# Mutating an antibody Fv against a Kurthia SH3b domain-containing protein

The target is an SH3b domain-containing protein from Kurthia: MANRQTLSDIVTDCFKEQLMTNYVAKNPVYVRSGPGTGYEALGYLEKDEVVGVFCTAGAWCKVQFHHQIGYVNKLYLQELS

The starting Fv, numbered sequentially along each chain: VH: EVQLQQSGTVLARPGASVKMSCKASGYTFTDYDIHWVKQRPGQGLEWIGTISPGSGYTSYNQKFKGKAKLTAVTSASTAYMEVSSLTNEDSAVYYCTRIPDGDYNKNAYWGQGTSVTVSS VL: DVLMTQTPLSLPVSLGDQASISCRSSQSLELKENLFILEWYLQKPGQSPKLLIYKASDRASGVPDRFSGSGSGTDFTLKISRVEAEDLGVYYCFQTLGKPTFGGGTKLEIK

The two are predicted to dock like this:
């Protein structure tokens, strides 16, 4: 775990705005527990499923997945305007 | 065409370190993870770890924590693995690979492998 | 960690035979109803592995329909309806529900 202040800043900034931009899954895709396919799978998005995205870290979108934070490869997502 | 081109054969002495490379072409390097896999002569495949090049995040097999270190240089579209404190047990072919993460891409891509021989 | 056990270790066949390879995981690979995070790879002699099956039953692009994957929960099977010479090599199952792990491999060889 990062030092307390650094971790708090990252988490607070993503949730502080309470802004989720709606994205849609272009294709079925796994939802991971961390930003990579080496992290445990939490679930799965179907094609056309809408998901709220808090932020993007490289290729991985941090998303609201049910009642938890998940990560989805942004190649599978398209922003709804 | 997607290709993963790995660095050449390494002959190393016990206790040394080796850093090998995996150069990606034919796709946007930061869009996909790279997995690293070990295969000892005549034996099976063993997952070492994963790097997400765009973020730099890594996940390791517990067995290889402290033994292998994964990095990436996005400007060069190249992933690297460093294996340290070499012993005869580290003599193997090491692969980099890109695997599917859903239905968008229905293929995996593997490098040709880097052979490492640790001579005693 | 999820342990993957393959049987048999070696499977001698004649060309044209049906072959069946088993993979068992130490925990369920079910992510959601009828979705299993399991892949099958073939490594031919002297080559890198090649993807055959993902999601337990879906063929990768360009894979002949004589290859089929099935199973659920902890028990999975790869079947080859008519073995051809190009099918010889070592087959591995692979999961990414948890941290990725491979099965021990099954060598398909001419008897």
């Amino acid at each position: 775990m990062a030092n307390r202040q650094t971790l708090s800043d990252i988490v607070t900034d993503c949730f502080k705005e309470q802004l989720m931009t709606n994205y849609v899954a272009k294709n079925p895709v796994y939802v991971r527990s961390g930003p990579g396919t080496g992290y445990e799978a939490l679930g799965y998005l179907e094609k056309d499923e809408v998901v709220g995205v808090f932020c993007t870290a490289g290729a991985w979108c941090k998303v609201q997945f049910h009642h938890q934070i998940g990560y989805v490869n942004k190649l599978y997502l398209q922003e709804l305007s | 065409e997607v290709q993963l081109q790995q660095s050449g054969t390494v002959l190393a002495r016990p206790g040394a370190s080796v850093k090998m490379s995996c150069k990606a072409s034919g796709y946007t390097f930061t869009d996909y993870d790279i997995h690293w896999v070990k295969q000892r002569p005549g034996q099976g495949l063993e997952w070492i770890g994963t790097i997400s090049p765009g973020s730099g995040y890594t996940s390791y097999n517990q067995k290889f924590k402290g033994k292998a270190k994964l990095t990436a240089v996005t400007s060069a579209s190249t992933a690297y693995m460093e294996v340290s404190s070499l012993t005869n047990e580290d003599s193997a072919v090491y692969y980099c690979t890109r695997i599917p993460d859903g239905d968008y891409n229905k293929n995996a891509y593997w490098g040709q492998g880097t052979s490492v021989t640790v001579s005693s | 960690d999820v342990l993957m056990t393959q049987t048999p270790l070696s499977l001698p066949v004649s060309l044209g035979d049906q072959a069946s390879i088993s993979c068992r995981s130490s925990q369920s690979l079910e992510l959601k109803e009828n979705l299993f995070i399991l892949e099958w790879y073939l490594q031919k002699p002297g080559q890198s592995p090649k993807l055959l099956i993902y999601k337990a039953s879906d063929r990768a692009s360009g894979v002949p329909d004589r290859f089929s994957g099935s199973g659920s929960g902890t028990d999975f099977t790869l079947k080859i309806s008519r073995v051809e010479a190009e099918d010889l090599g070592v087959y591995y199952c692979f999961q990414t529900l948890g941290k990725p792990t491979f099965g021990g491999g099954t060598k398909l060889e001419i008897k």

All structures and binding outcomes here are computed predictions, and none comes from an assay.

## Heavy-chain Asp33 to Trp, light-chain Leu31 to Ile

With heavy-chain Asp33 to Trp and light-chain Leu31 to Ile, computed binding falls sharply. No reliable complex emerges. Asp33, in CDR-H1, normally hydrogen-bonds to target Thr37 and Trp60, while Leu31, in CDR-L1, lies across Tyr30 and the Ala41–Tyr44 stretch. An indole probably fits that polar site poorly, but either mutation could be responsible.

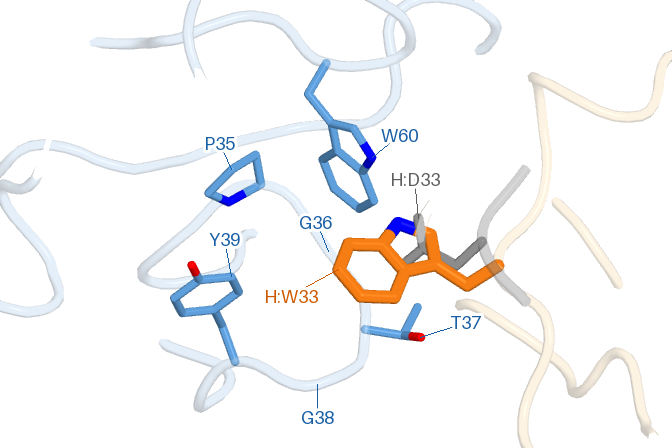
Heavy-chain Asp33 to Trp near target Thr37 and Trp60, with the old side chain gray, the new one orange and target residues blue. Each close-up shows one of several predicted models, with close polar atoms joined by dashes; a bond that most other predictions lack is treated as absent in the text.

## Heavy-chain Gly54 to Ala, light-chain Leu97 to Lys

Heavy-chain Gly54 to Ala with light-chain Leu97 to Lys is predicted to strengthen binding. In CDR-H2, the added methyl turns a glancing approach to target Gly58 into real packing. Lys97, in CDR-L3, keeps the backbone hydrogen bond to Ala41. Their contributions cannot be separated, and both are carried forward.

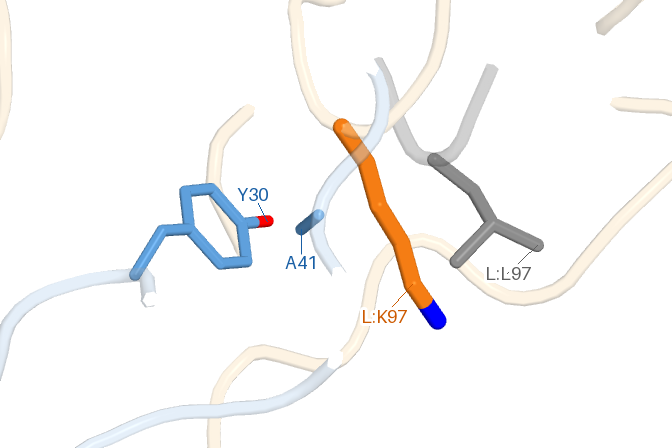
Light-chain Leu97 to Lys beside target Tyr30 and Ala41.

## Heavy-chain Ser52 to Asn and Tyr104 to Glu

Combining heavy-chain Ser52 to Asn and Tyr104 to Glu makes the modelled interface deteriorate. Asn52 loses serine's hydrogen bond to the backbone of target Pro35. In CDR-H3, Glu104 still meets Leu75 and Tyr76 but gives up Lys26, Asn27 and a backbone hydrogen bond to Tyr76. Heavy-chain Asp33 and Asp101 also lose contacts, suggesting that the disturbance spreads.

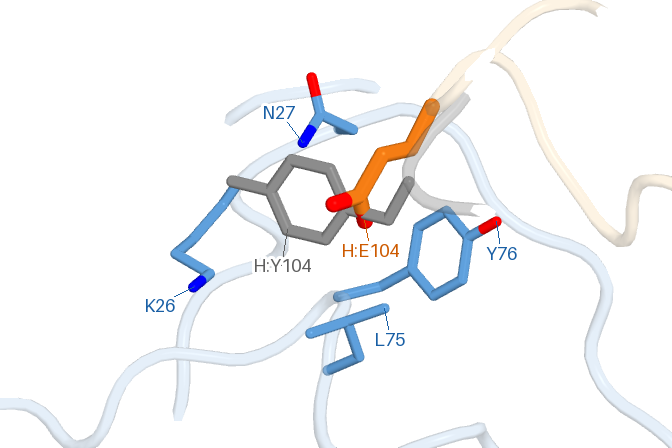
Heavy-chain Tyr104 to Glu among target Lys26, Asn27, Leu75 and Tyr76.

## Light-chain Ile37 to Arg

Light-chain Ile37 to Arg is inferior by the score to the best design so far. Both side chains rest against target Tyr30, but arginine brings a positive charge close to target Arg32. Repulsion is the likely cost.

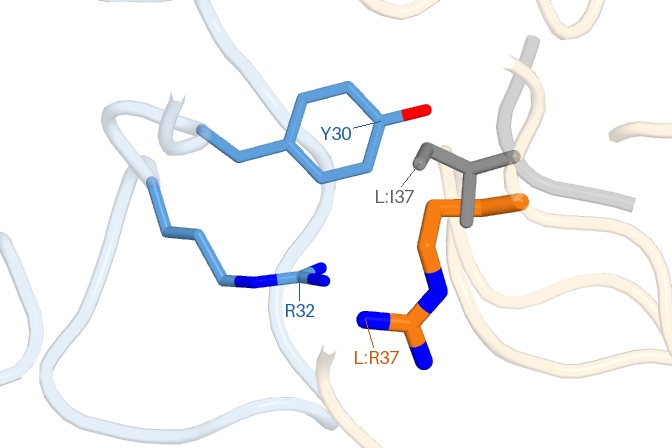
Light-chain Ile37 to Arg next to target Tyr30 and Arg32.

## Heavy-chain Tyr57 to Val and Ser59 to Val

Computed binding goes up with heavy-chain Tyr57 to Val and Ser59 to Val. Val57 keeps target Pro35 and adds Tyr39. Val59 still touches Gly38 and Tyr39, though it cannot make serine's hydrogen bond to the Gly38 backbone, and heavy-chain Asp101 loses its bond to Tyr76. Compact nonpolar packing against this target loop seems to outweigh those losses. Both valines stay.

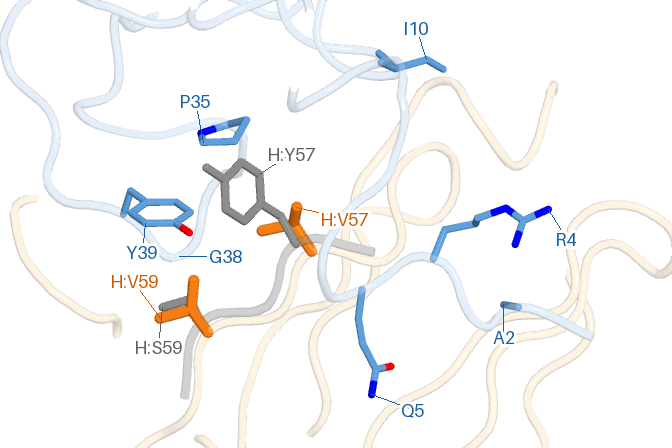
Heavy-chain Tyr57 to Val and Ser59 to Val by target Pro35, Gly38 and Tyr39.

## Heavy-chain Ser52 to Ile and Asp103 to Ile

Heavy-chain Ser52 to Ile plus Asp103 to Ile is predicted to weaken binding greatly. The model cannot place this mutant with confidence. Isoleucine has no hydroxyl to replace Ser52's bond to target Pro35. At 103, its branching might disturb the backbone pairing and packing that aspartate makes with Pro28.

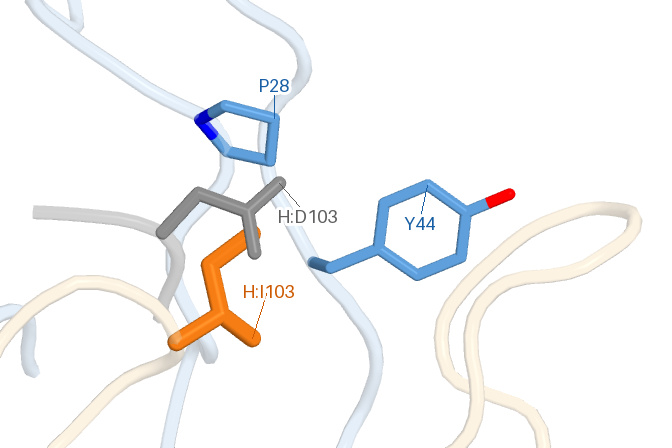
Heavy-chain Asp103 to Ile near target Pro28 and Tyr44.

## Heavy-chain Asp101 to Phe, light-chain Lys97 to Tyr

When heavy-chain Asp101 goes to Phe and light-chain Lys97 to Tyr, computed binding goes down. Phe101 keeps target Thr37 and reaches Asn73 and Tyr76, but its backbone no longer pairs with Tyr30, and neighboring Gly102 loses its bond to Tyr76. Tyr97 retains the Ala41 bond but forfeits a salt bridge that Lys97 now makes with Glu40. The extra aromatic packing apparently cannot repay these polar losses.

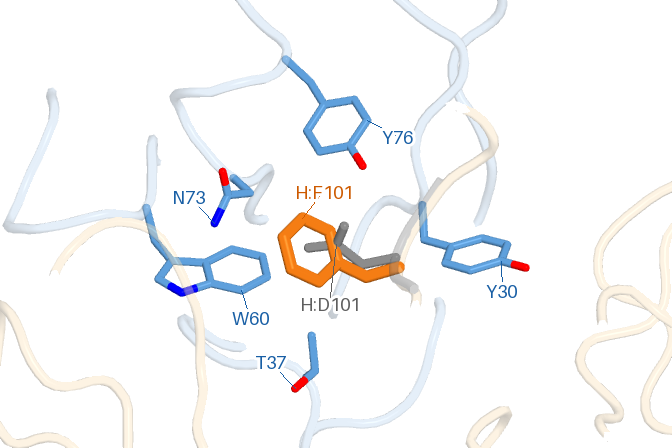
Heavy-chain Asp101 to Phe among target Tyr30, Thr37, Asn73 and Tyr76.

## Heavy-chain Ala54 to Thr and Ser55 to Arg

The mutant with heavy-chain Ala54 to Thr and Ser55 to Arg scores as inferior. Thr54 sits against target Gly58, as alanine does. Ser55 only grazes Arg4 and Gln5, whereas Arg55 forms a salt bridge with Asp13. These contacts do not explain the decline.

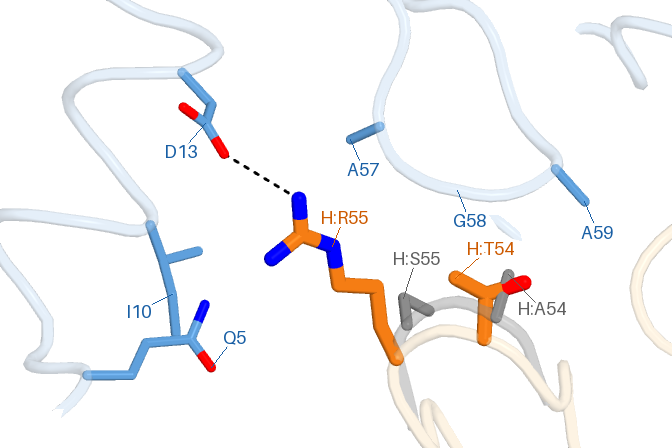
Heavy-chain Ala54 to Thr and Ser55 to Arg near target Asp13 and Gly58.

## Heavy-chain Ser55 to Asp, light-chain Lys55 to Ala

The modelled interface deteriorates markedly with heavy-chain Ser55 to Asp and light-chain Lys55 to Ala. Asp55 settles against target Gly58. In CDR-L2, alanine loses lysine's faint contact with Tyr30 and Tyr44. Such modest changes hardly account for the drop, though the lysine may matter more than it appears to.

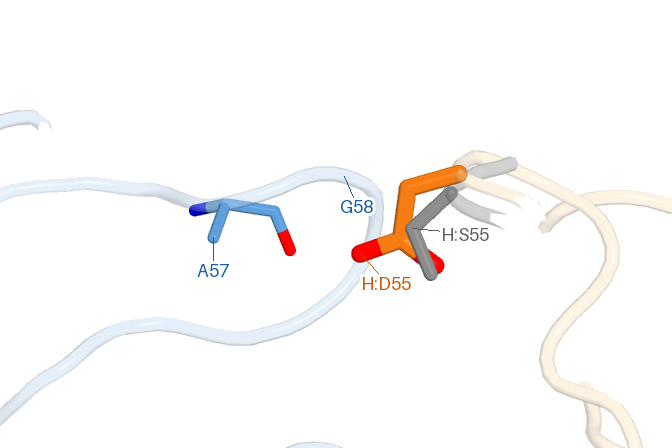
Heavy-chain Ser55 to Asp beside target Ala57 and Gly58.

## Heavy-chain Ser52 to Trp, light-chain Lys55 to Ile

Pairing heavy-chain Ser52 to Trp with light-chain Lys55 to Ile sends computed binding far down. No dependable binding mode remains. Like Asn and Ile, Trp is larger than the serine that bonds to target Pro35, so space there may be tight. Each of those replacements has a partner mutation, however, here one that removes the lysine near Tyr30 and Tyr44.

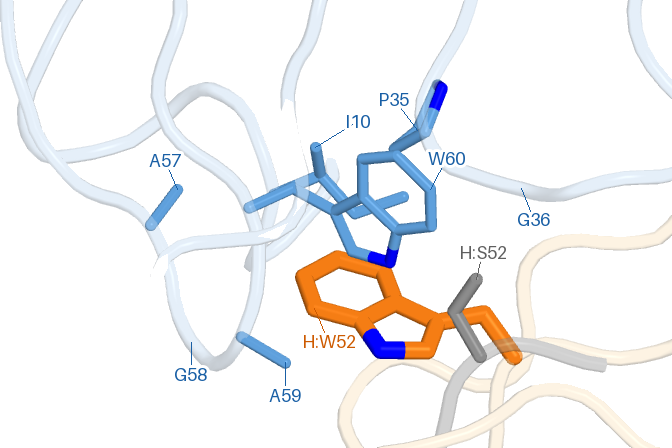
Heavy-chain Ser52 to Trp near target Pro35, Gly36 and Trp60.

## Light-chain Leu35 to Val

Light-chain Leu35 to Val is predicted to strengthen binding substantially. This CDR-L1 position contacts target Tyr44 either way, and the gains appear elsewhere: light-chain Lys55 now lies against Tyr30, and Lys97 adds a hydrogen bond to the Ala41 backbone. The shorter side chain plausibly lets the light chain seat more closely. Val35 joins the best design so far.

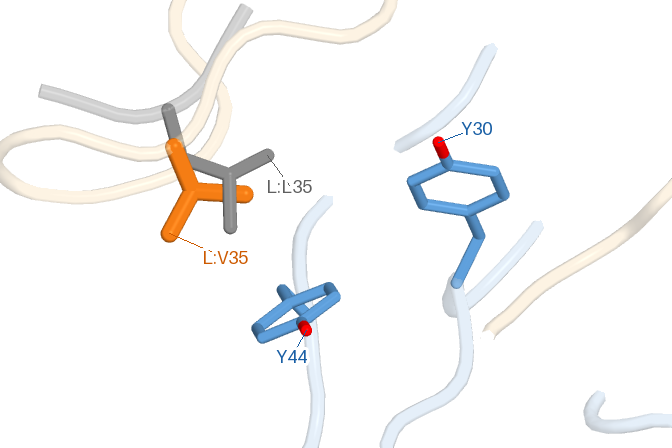
Light-chain Leu35 to Val by target Tyr30 and Tyr44.

## Heavy-chain Asp33 to Leu, light-chain Val35 to Leu

Heavy-chain Asp33 to Leu with light-chain Val35 to Leu is far inferior by the score. The model finds no convincing complex. Returning to Leu35 presumably undoes the gain at the Tyr44 face, but earlier designs dock with that leucine. Suspicion therefore falls on Leu33, whose side chain cannot make aspartate's hydrogen bonds to target Thr37.

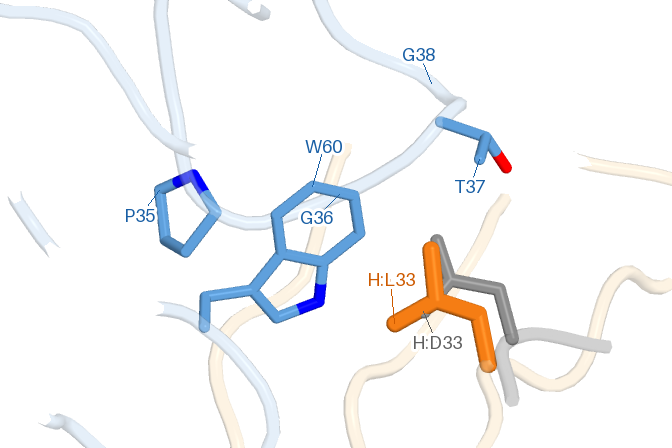
Heavy-chain Asp33 to Leu beside target Gly36, Thr37 and Trp60.

## Heavy-chain Ala54 to Gly and Val59 to Ser

Reverting heavy-chain Ala54 to Gly and Val59 to Ser lowers computed binding steeply. Gly54 only skims target Gly58, while Ser59 recovers its hydrogen bond to Gly38. Heavy-chain Thr58 gains a backbone bond to Tyr39, and Asp33 meets Trp60. Despite these additions, the small nonpolar side chains seem to serve better.

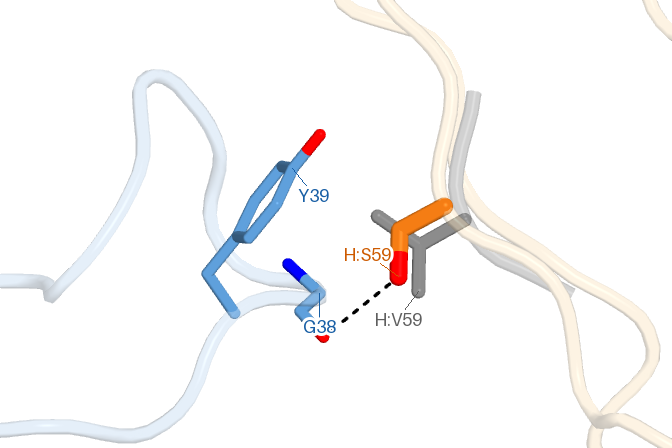
Heavy-chain Val59 to Ser against target Gly38 and Tyr39.

## Heavy-chain Val59 to Ser, light-chain Lys97 to Ala

With heavy-chain Val59 to Ser and light-chain Lys97 to Ala, the modelled interface deteriorates badly. Ser59 and Thr58 again bond to target Gly38 and Tyr39, and heavy-chain Thr50 touches Gly38. Ala97 keeps its backbone pairing with Ala41 but loses lysine's additional bond there and the Glu40 salt bridge. That is a plausible cost, although Ser59 may share the blame.

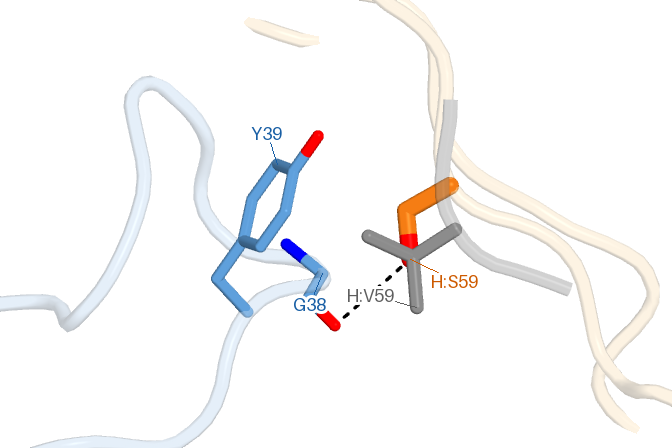
Heavy-chain Val59 to Ser next to target Gly38 and Tyr39.

## Light-chain Thr96 to Ile

Light-chain Thr96 to Ile is predicted to weaken binding severely. The backbone bond to target Arg32 survives, but the hydroxyl's bond is gone. Neighboring Lys97 loses its side-chain links to Glu40 and Ala41, and heavy-chain Asp31 comes away from Leu75. The hydroxyl probably helps position CDR-L3.

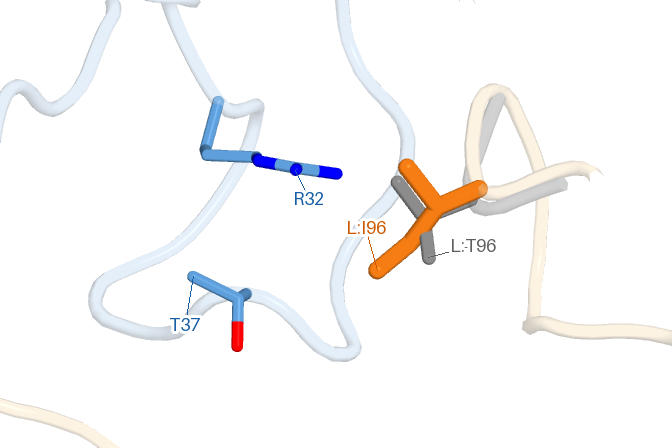
Light-chain Thr96 to Ile near target Arg32 and Thr37.

## Light-chain Val35 to Thr and Gly98 to Ile

Computed binding drops a long way with light-chain Val35 to Thr and Gly98 to Ile. Thr35 still meets target Tyr44, Ile98 is as marginal to Glu40 as glycine, and light-chain Leu31 gains Leu42. The contacts offer no explanation; a hydroxyl against the ring or strain from replacing glycine are possibilities.

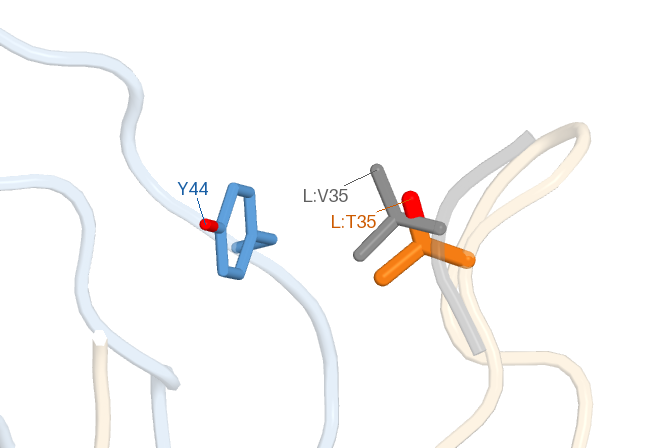
Light-chain Val35 to Thr against target Tyr44.

## The final design

The best design overall carries heavy-chain Gly54 to Ala, Tyr57 to Val and Ser59 to Val, with light-chain Leu35 to Val and Leu97 to Lys. Its predicted binding is far stronger than that of the starting Fv, and its interface is modelled with confidence.

Its sequence: VH: EVQLQQSGTVLARPGASVKMSCKASGYTFTDYDIHWVKQRPGQGLEWIGTISPASGVTVYNQKFKGKAKLTAVTSASTAYMEVSSLTNEDSAVYYCTRIPDGDYNKNAYWGQGTSVTVSS VL: DVLMTQTPLSLPVSLGDQASISCRSSQSLELKENVFILEWYLQKPGQSPKLLIYKASDRASGVPDRFSGSGSGTDFTLKISRVEAEDLGVYYCFQTKGKPTFGGGTKLEIK

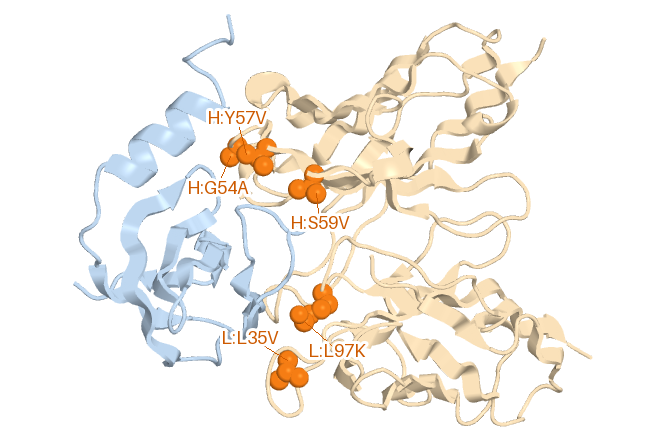
The final complex, with the target pale blue, the binder pale orange and side chains that differ from the start as orange spheres.

## What this target wants from a binder

Around the target's Pro35–Tyr39 loop, the predictions favor small polar side chains with compact nonpolar ones beside them. Heavy-chain Asp33 and His35 bond to Thr37, and Ser52 to Pro35. Val57 and Val59 cover the loop, and Ala54 meets nearby Gly58. CDR-H3 contributes backbone bonds to Pro28, Tyr30 and Tyr76, with Tyr104 against Asn27 and Tyr76.

On the target's Tyr30–Tyr44 face, the predictions favor aliphatic light-chain residues: Leu31, Ile37 and especially valine rather than leucine at 35. Light-chain Lys55 reaches both tyrosines, Lys32 and Lys97 pair with Glu46 and Glu40, and Thr96 offers Arg32 a hydroxyl.

The clearest things to avoid are a positive charge at light-chain 37 and loss of that Thr96 hydroxyl. Bulkier residues at heavy-chain 33 and 52, serine at heavy-chain 59, and replacements for light-chain Lys55 or Lys97 also look unfavorable, though that evidence comes from paired mutations. An added salt bridge or hydrogen bond does not by itself guarantee better predicted binding.